A nanobody against a FIST C-domain protein, worked as problems

The target is a FIST C-domain domain-containing protein from Vibrionaceae, and the binder is a nanobody. Residues are numbered sequentially along each chain as shown.

Target sequence: MFEPIEIDMDELLLAISLPELDSVPNGTFIPLGDIWGSPLQDSNFDALFVSGLFPEQSEKLVQVCAGKGLELVHFENPSNDLAAIHDVVLNLADKLFSDEMPNNIDIADIRNLNQSSDFLFAFNSKSSALDFMTAQEIGVIVGGVYLAHGGAELDEYEAVNKELTNHISEYGFLCSSFYGLGRSECTILLGVKG
Starting binder, the first reference: QVQLQESGGGLVQAGGSLRLSCAASGQTRLISYMGWFRQAPGKEREFVALIKRFGGGPYYADSVQGRFTISRDNAETTVYLQMNSLKPEDTAVYYCAAARGLNSSRAEDLYYWGQGTQVTVSS

Computed backbone of the complex, before any changes:
Amino acid sequence: MFEPIEIDMDELLLAISLPELDSVPNGTFIPLGDIWGSPLQDSNFDALFVSGLFPEQSEKLVQVCAGKGLELVHFENPSNDLAAIHDVVLNLADKLFSDEMPNNIDIADIRNLNQSSDFLFAFNSKSSALDFMTAQEIGVIVGGVYLAHGGAELDEYEAVNKELTNHISEYGFLCSSFYGLGRSECTILLGVKG
Amino acid sequence: QVQLQESGGGLVQAGGSLRLSCAASGQTRLISYMGWFRQAPGKEREFVALIKRFGGGPYYADSVQGRFTISRDNAETTVYLQMNSLKPEDTAVYYCAAARGLNSSRAEDLYYWGQGTQVTVSS
């Protein structure tokens, strides 16, 4: 008899900190200016989704979060497309809090991708992700997350999965699901080691 | 990997101007921040200016605000530092910097660094 199967029993405690935003539908929004204050210090968040930190801030925050067992996840876009970053972060958060089937994406998948990567690049369209993946000297794509949105049919879902898998390294992984209410065309997150 | 090559340093009289250039090569699509640091003899390396590839910034140290201007070319592989109204206290080796990955908890260093270019401002 196996003892614990509690993983899905705990409520996800997710903090989100993004520039040019003041609230989120799911999770706890923390303004970037407050990220060093009481919200993180006094709470047991499982993860912090963040964008807009300078390198020195990110390094310091990583160490603080590691001491608390908090997974720090920093999102970027190669063209610094803030709208794409917003869409992907919010779509991922909303999916993680959703009961929508298939329910096959978990915070552990995001953690695993994050811990394998130097960069997490967010894309809100297939074409922008493909433009990046086919470019020269981008390092190694070690994995990704794909959410097809309400406008996508099964054959499109399968085609996108195949295309992404073709660009992910042999030992990499792709976590794919649906989120019907997703913002923009789709959600694609790619983990990259430089 | 990213390689950075600075140019444009030299000797200039106080009140004069210089323009530094830094060309990046290699995995330049992964760089979201580039900028300049400087180190005077006997002092620690200090921040001068940083620019984000798109949006946000530029950002300057207080000591150079209004005198220095950082910019990038359209290909975004070269960054420039226009230094005006130079003072003897600006004398330093100027280093180009490009940020490494922001999610890497294993990074020993936040930036790739150039070799440096000497700027000397005579009084």

Every structure and binding effect described here is computed; none has been measured in a laboratory.

1. Problem: Binder Ser104 sits in CDR3, the third binding loop. Say whether S104G raises predicted binding. Solution: It does, according to the prediction, and the glycine is kept in the new reference. Ser104 rests against target Asp118, whereas Gly104 only grazes target Asn114, Gln115 and Ser117. The gain appears next door, where binder Arg100 forms a salt bridge with target Asp118. There is a cost too, since binder Tyr111 loses its hydrogen bond to target Glu56. A plausible reading is that the smaller residue lets the loop settle differently, with opposite charges meeting at Asp118.

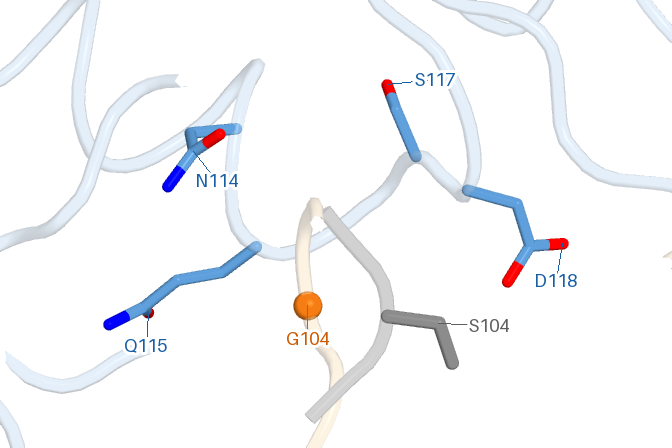
S104G in close-up, with the old side chain in gray, the new residue in orange and target residues Asn114, Gln115, Ser117 and Asp118 in blue. Only one of the repeated predictions is pictured each time, with dashes for its possible hydrogen bonds; some don't hold up in repeat predictions, and the text doesn't count them.

2. Problem: Two neighbors in CDR3 change together, Leu102 to phenylalanine and Asn103 to serine. Report the expected binding outcome of L102F/N103S relative to the reference. Solution: Likely impaired, so the reference stands. Phe102 keeps Leu102's contacts with target Ser58 and His74 and adds Leu72. At position 103 more is lost: the Asn103 side chain hydrogen-bonds to the backbone of target His74 and to target Asn114, and Ser103 does neither, though it gains a backbone-to-backbone hydrogen bond with target Asp118. The shorter serine probably cannot replace the asparagine's amide, but the pair was tested only together, so the blame cannot be assigned.

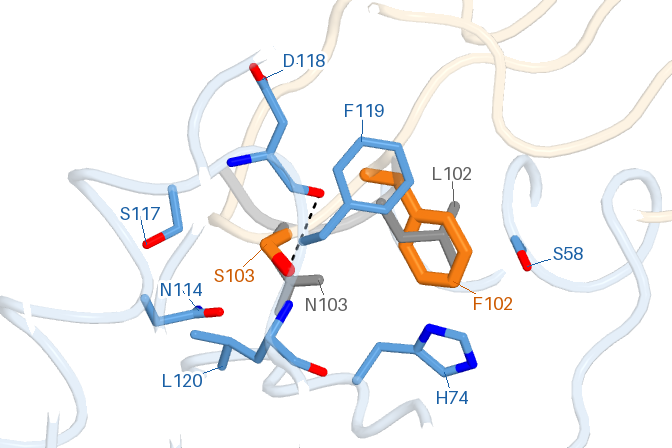
L102F/N103S beside target residues Ser58, His74, Asn114, Ser117, Asp118, Phe119 and Leu120.

3. Problem: Phe54 lies in CDR2, the second binding loop, and Tyr111 near the end of CDR3. Describe the predicted binding consequence of F54Y/Y111H. Solution: None. The two substitutions leave predicted binding about where it was, and the reference is unchanged. Tyr54 still lies against target Pro78, Phe119 and Phe121, losing only Ile138. His111 gives up a hydrogen bond to the backbone of target Pro55 and gains one to target Glu59. Tyrosine is still aromatic and histidine still polar, which may be why little changes overall, although two opposing effects could also cancel.

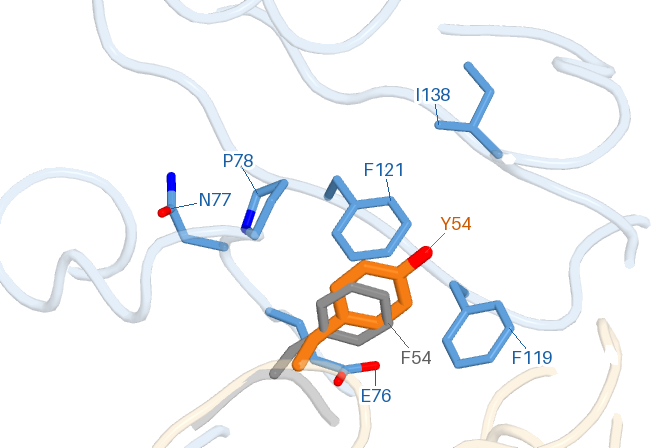
F54Y beside target residues Glu76, Asn77, Pro78, Phe119, Phe121 and Ile138.

4. Problem: This round joins a CDR2 substitution, Pro58 to threonine, with a CDR3 one, Gly101 to proline. If you have time, could you check whether P58T/G101P makes the binder a stronger predicted partner than the reference? Solution: Yes, a stronger one, and both substitutions are carried forward. Position 58 has no lasting target contact before or after. Position 101 does change: Gly101 is only loosely near target Asp118 and Phe119, while Pro101 lies firmly against both. Binder Phe47 also reaches target Pro55, though the Arg100 salt bridge with target Asp118 disappears. Proline's nonpolar ring likely adds useful contact surface, but P58T was never tried alone, so its share is unknown.

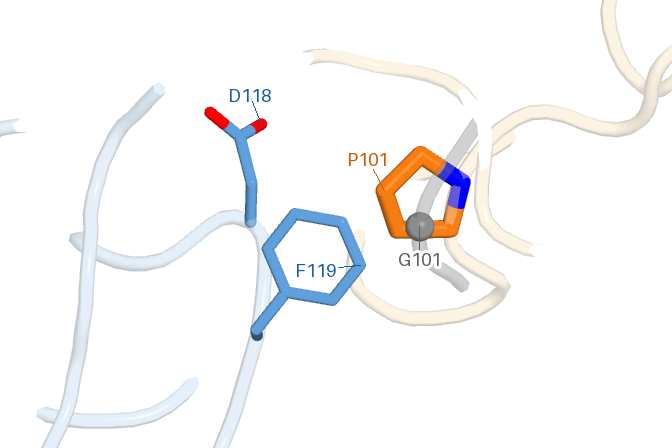
G101P beside target residues Asp118 and Phe119.

5. Problem: Leu30, in CDR1 (the first binding loop), becomes threonine, and Leu102 in CDR3 becomes glutamine. Does L30T/L102Q strengthen the predicted binding of the binder to the target? Solution: Yes, it strengthens it, and the reference now carries both. Thr30 keeps Leu30's contact with target Gly194. Gln102 stays against target His74, adds Ser58, and its side chain makes a hydrogen bond to the backbone of target Leu53. Elsewhere, binder Arg29 gains a salt bridge with target Glu137. The polar glutamine can make a hydrogen bond that leucine cannot, which probably helps, but the two substitutions are not separated.

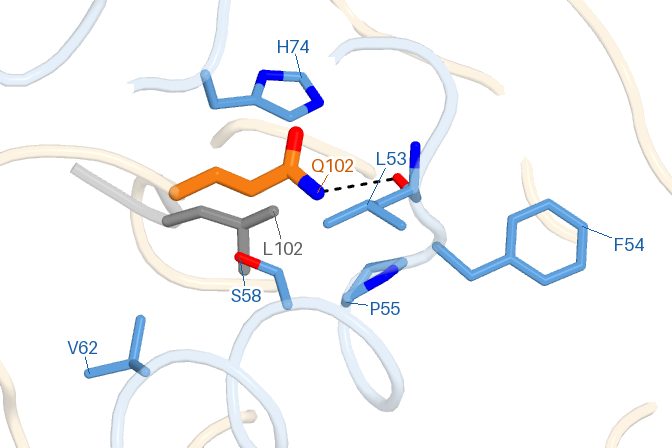
L102Q beside target residues Leu53, Phe54, Pro55, Ser58, Val62 and His74.

6. Problem: Arg106 lies in CDR3. If the binder carried R106S, would its predicted binding to the target get stronger? Solution: No, it would weaken instead, so Arg106 stays. This is a puzzling result, because Arg106 makes only faint contact with target Val62, and Ser106 has no lasting contact at all. Away from the site, binder Lys52 gains a hydrogen bond to target Asn80, while binder Arg29 loses its salt bridge with target Glu137. The lost charge pair may contribute, but the contacts do not really explain the drop.

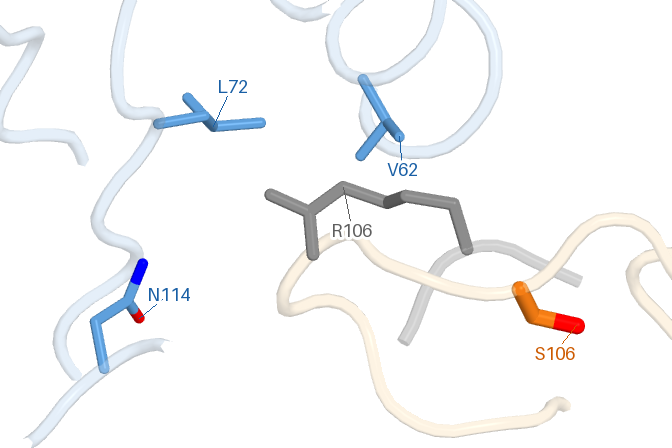
R106S beside target residues Val62, Leu72 and Asn114.

7. Problem: Asn103 in CDR3 changes again, this time by itself and to histidine. Say whether N103H raises predicted binding. Solution: It doesn't; the prediction is lower, and the reference keeps asparagine. Asn103 hydrogen-bonds through its side chain to the backbone of target His74 and to target Asn114, shares a backbone-to-backbone hydrogen bond with target Asp118, and lies against both His74 and Asp118. His103 retains only the contact with Asp118. Histidine is polar too, but its bulkier ring apparently does not stand in for the compact amide.

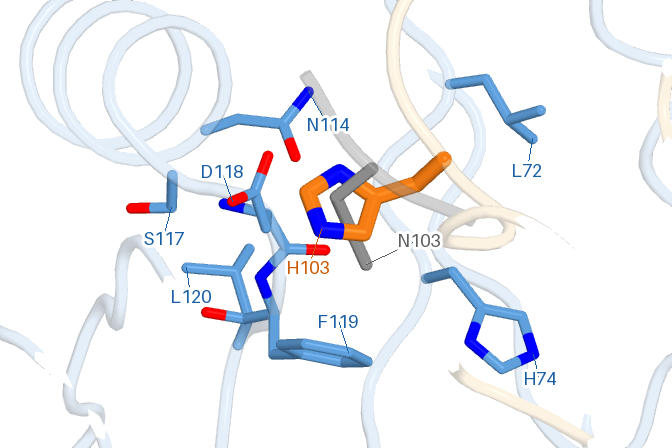
N103H beside target residues Leu72, His74, Asn114, Ser117, Asp118, Phe119 and Leu120.

8. Problem: Lys52 in CDR2 becomes arginine while Tyr111 in CDR3 becomes lysine. Report the expected binding outcome of K52R/Y111K relative to the reference. Solution: Likely impaired, and by a wide margin; neither is adopted. In the reference, Lys52 forms a salt bridge with target Glu76, and Tyr111 rests on target Pro55 and Glu56 with a hydrogen bond to Glu56. The variant's docked arrangement is too uncertain to read new contacts from. Arginine keeps the positive charge, so losing Tyr111's aromatic ring over Pro55 is the likelier problem, though the pair leaves that unproven.

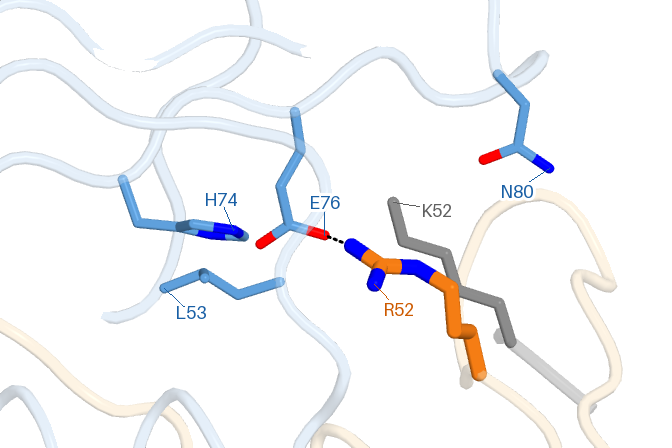
K52R beside target residues Leu53, His74, Glu76 and Asn80.

9. Problem: Gly55 in CDR2 becomes arginine, and Tyr111 in CDR3 becomes histidine. Describe the predicted binding consequence of G55R/Y111H. Solution: Decline. It is a large one, and the reference is untouched. Gly55 shares a backbone-to-backbone hydrogen bond with target Pro78, and Tyr111 covers target Pro55 and Glu56. No dependable placement of the variant emerges, so its contacts are unknown. Y111H appeared earlier in a pair that left binding level, which points suspicion toward the large, charged arginine at 55, but that was in a different reference and settles nothing.

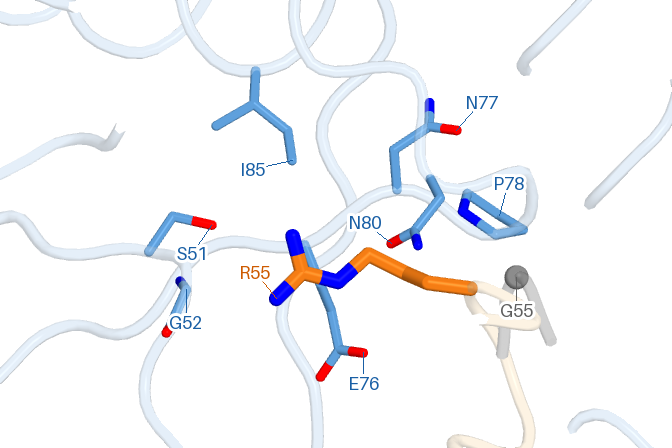
G55R laid onto the earlier design's pose, beside target residues Ser51, Gly52, Glu76, Asn77, Pro78, Asn80 and Ile85.

10. Problem: Two CDR3 residues change, Glu108 to aspartate and Tyr111 to phenylalanine. If you have time, could you check whether E108D/Y111F gives the target a stronger predicted partner than the reference? Solution: No, a much weaker one, and the reference holds. Position 108 has no lasting target contact in either version. Phe111 still lies on target Pro55, but the hydrogen bond and the packing that Tyr111 made with target Glu56 are gone. Binder Arg29 also loses its salt bridge with target Glu137. Phenylalanine lacks tyrosine's hydroxyl, a likely part of the cause, yet E108D was changed at the same time.

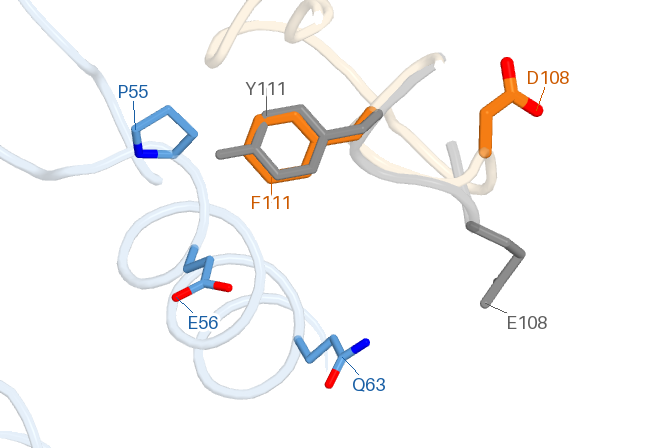
E108D/Y111F beside target residues Pro55, Glu56 and Gln63.

11. Problem: Both changes fall in CDR2, with Gly55 becoming lysine and Tyr59 becoming arginine. Does G55K/Y59R strengthen the predicted binding of the binder to the target? Solution: No, binding gets far weaker, and both original residues remain. Gly55 has its backbone pairing with target Pro78, and Tyr59 lies against target Phe54. The modelled complex is no longer well defined, so there is nothing reliable to compare. Two long, charged side chains replace a residue with no side chain and an aromatic one, a poor exchange beside Pro78 and Phe54, but their effects cannot be told apart.

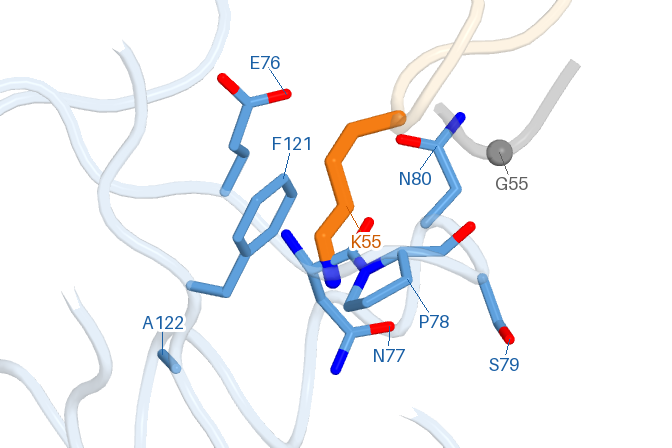
G55K laid onto the earlier design's pose, beside target residues Glu76, Asn77, Pro78, Ser79, Asn80, Phe121 and Ala122.

12. Problem: Ser32 sits in CDR1 and is changed alone. If the binder carried S32R, would its predicted binding to the target get stronger? Solution: No, it would weaken instead, and severely; serine stays in the reference. Ser32 is a small residue resting against target Phe119. With Arg32, the prediction gives no trustworthy position for the binder. The likely trouble is bulk and charge arriving where a small side chain had fitted beside an aromatic one.

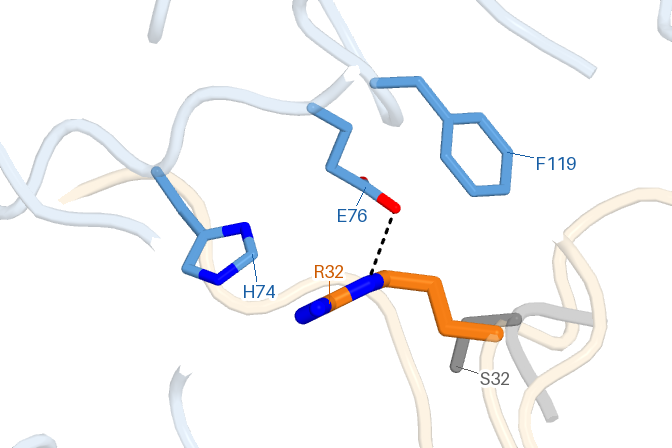
S32R beside target residues His74, Glu76 and Phe119.

13. Problem: Gly55 in CDR2 becomes serine, and Leu110 in CDR3 becomes phenylalanine. Say whether G55S/L110F raises predicted binding. Solution: It doesn't; it lowers it greatly, and the reference is retained. Gly55 pairs backbone to backbone with target Pro78, while Leu110 lies against target Pro55, Glu56 and Glu59. Once more the variant's placement is too doubtful for its contacts to be read. Serine is small and uncharged, so if position 55 is responsible, charge alone is not the obstacle; the larger ring at 110 could equally be at fault.

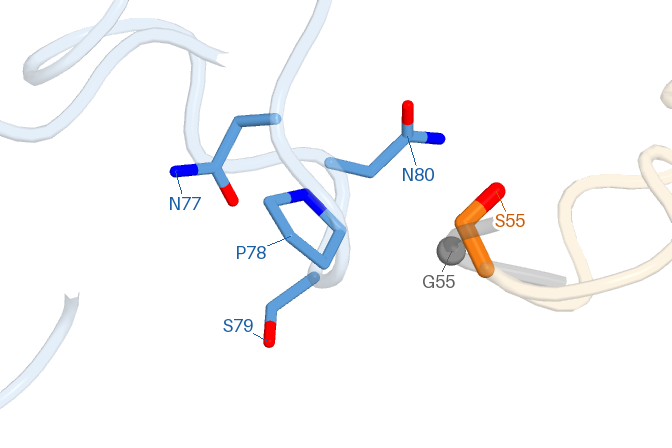
G55S laid onto the earlier design's pose, beside target residues Asn77, Pro78, Ser79 and Asn80.

14. Problem: Gly57, also in CDR2, is changed alone to aspartate. Report the expected binding outcome of G57D relative to the reference. Solution: Likely improved, and Asp57 enters the reference. Gly57 has only a passing contact with target Asn80, while Asp57 forms a hydrogen bond with it. Binder Lys52 gains a hydrogen bond to the same Asn80, and binder Phe54 touches target Ile138. Binder Arg29 trades its salt bridge with target Glu137 for contact with Ile138. A polar side chain facing a polar asparagine is the simplest explanation.

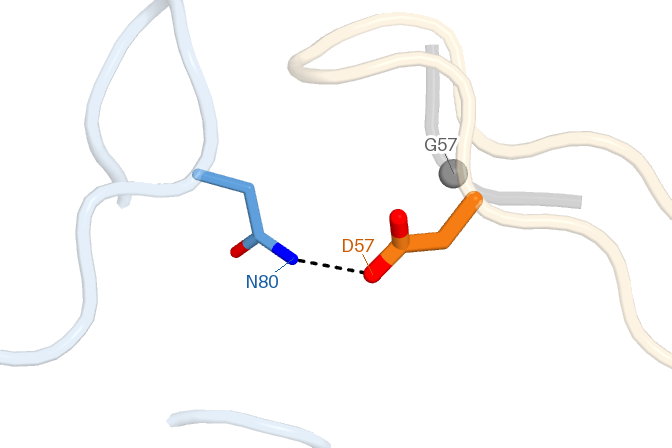
G57D beside target residue Asn80.

15. Problem: Two aromatic residues of CDR2, Phe54 and Tyr59, both become tryptophan. Describe the predicted binding consequence of F54W/Y59W. Solution: Decline. The drop is large, and the reference keeps both originals. Phe54 is enclosed by target Glu76, Pro78, Phe119, Phe121 and Ile138, and Tyr59 lies against target Phe54. The variant yields no settled binding arrangement. Aromatic character is preserved, so size is the likelier issue, with tryptophan perhaps too big for one or both places.

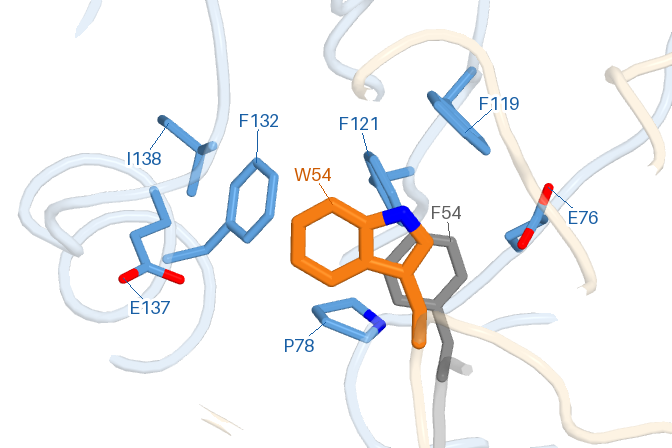
F54W beside target residues Glu76, Pro78, Phe119, Phe121, Phe132, Glu137 and Ile138.

16. Problem: Tyr33 in CDR1 becomes tryptophan, with nothing else altered. If you have time, could you check whether Y33W gives the target a stronger predicted partner than the reference? Solution: No, a far weaker one, so tyrosine remains. Tyr33 lies on target Pro55 and hydrogen-bonds through its side chain to the backbone of target Leu53. Trp33 keeps the first contact and loses the second. Contacts from binder Arg29 and Phe54 to target Ile138 also vanish, as does Thr30's with target Gly194. Losing tyrosine's hydroxyl probably matters here.

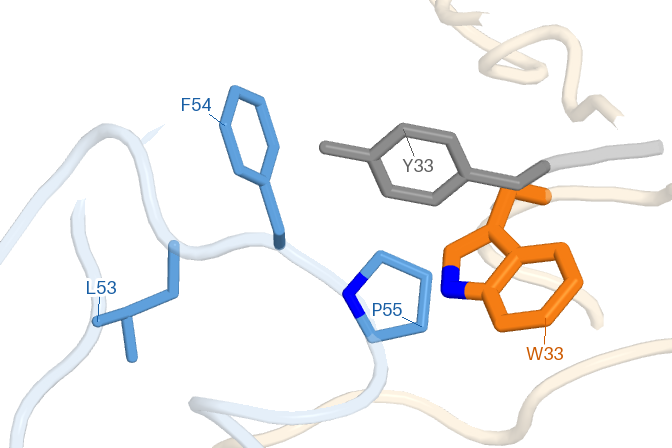
Y33W beside target residues Leu53, Phe54 and Pro55.

The best design overall is therefore the reference set by G57D. It carries L30T, G57D, P58T, G101P, L102Q and S104G, and is predicted to bind far better than the starting binder.

Final binder sequence: QVQLQESGGGLVQAGGSLRLSCAASGQTRTISYMGWFRQAPGKEREFVALIKRFGGDTYYADSVQGRFTISRDNAETTVYLQMNSLKPEDTAVYYCAAARPQNGSRAEDLYYWGQGTQVTVSS

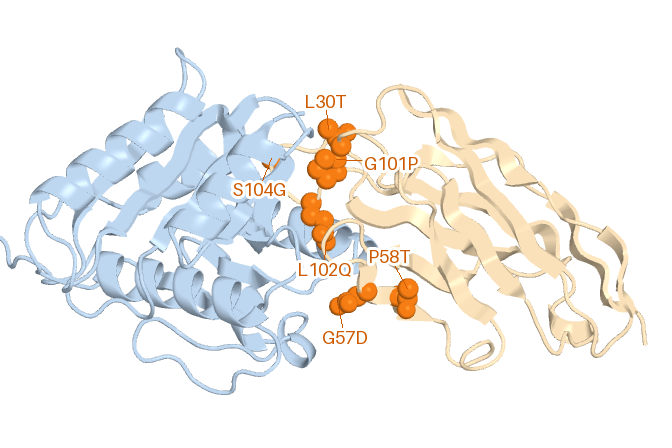
The whole final complex, with the target in pale blue, the binder in pale orange and the side chains that differ from the start as orange spheres.

What this target wants from a binder

The predictions favor a binder that combines aromatic contacts with well-placed polar ones. In CDR1, they favor tyrosine at 33, which covers target Pro55 and reaches the Leu53 backbone, and a small residue at 32 beside target Phe119. Tryptophan at 33 and arginine at 32 each fail alone, so these are among the firmer lessons.

In CDR2, Phe54 fills a largely nonpolar patch formed by target Pro78, Phe119, Phe121 and Ile138. Tyrosine there was tolerated within a pair; tryptophan came with a large loss, also within a pair. Glycine at 55 looks best left alone, since arginine, lysine and serine all accompanied severe declines, though never without a second change. Aspartate at 57 suits target Asn80, and Lys52 faces target Glu76 and Asn80.

In CDR3, asparagine at 103 is favored for its hydrogen bonds to target His74 and Asn114; histidine alone was worse, as was serine in a pair. Tyrosine at 111 suits target Pro55 and Glu56. Lysine and phenylalanine there came with large losses, while histidine was level in one pair and poor in another. Glycine at 104 helps by itself, whereas proline at 101 and glutamine at 102 are promising but were tested only in company. Arg106 is worth keeping, even though its contacts do not show why.

Above all, the predictions advise against adding bulk or charge where the binder already fits closely, and against giving up a side chain that hydrogen-bonds to the target.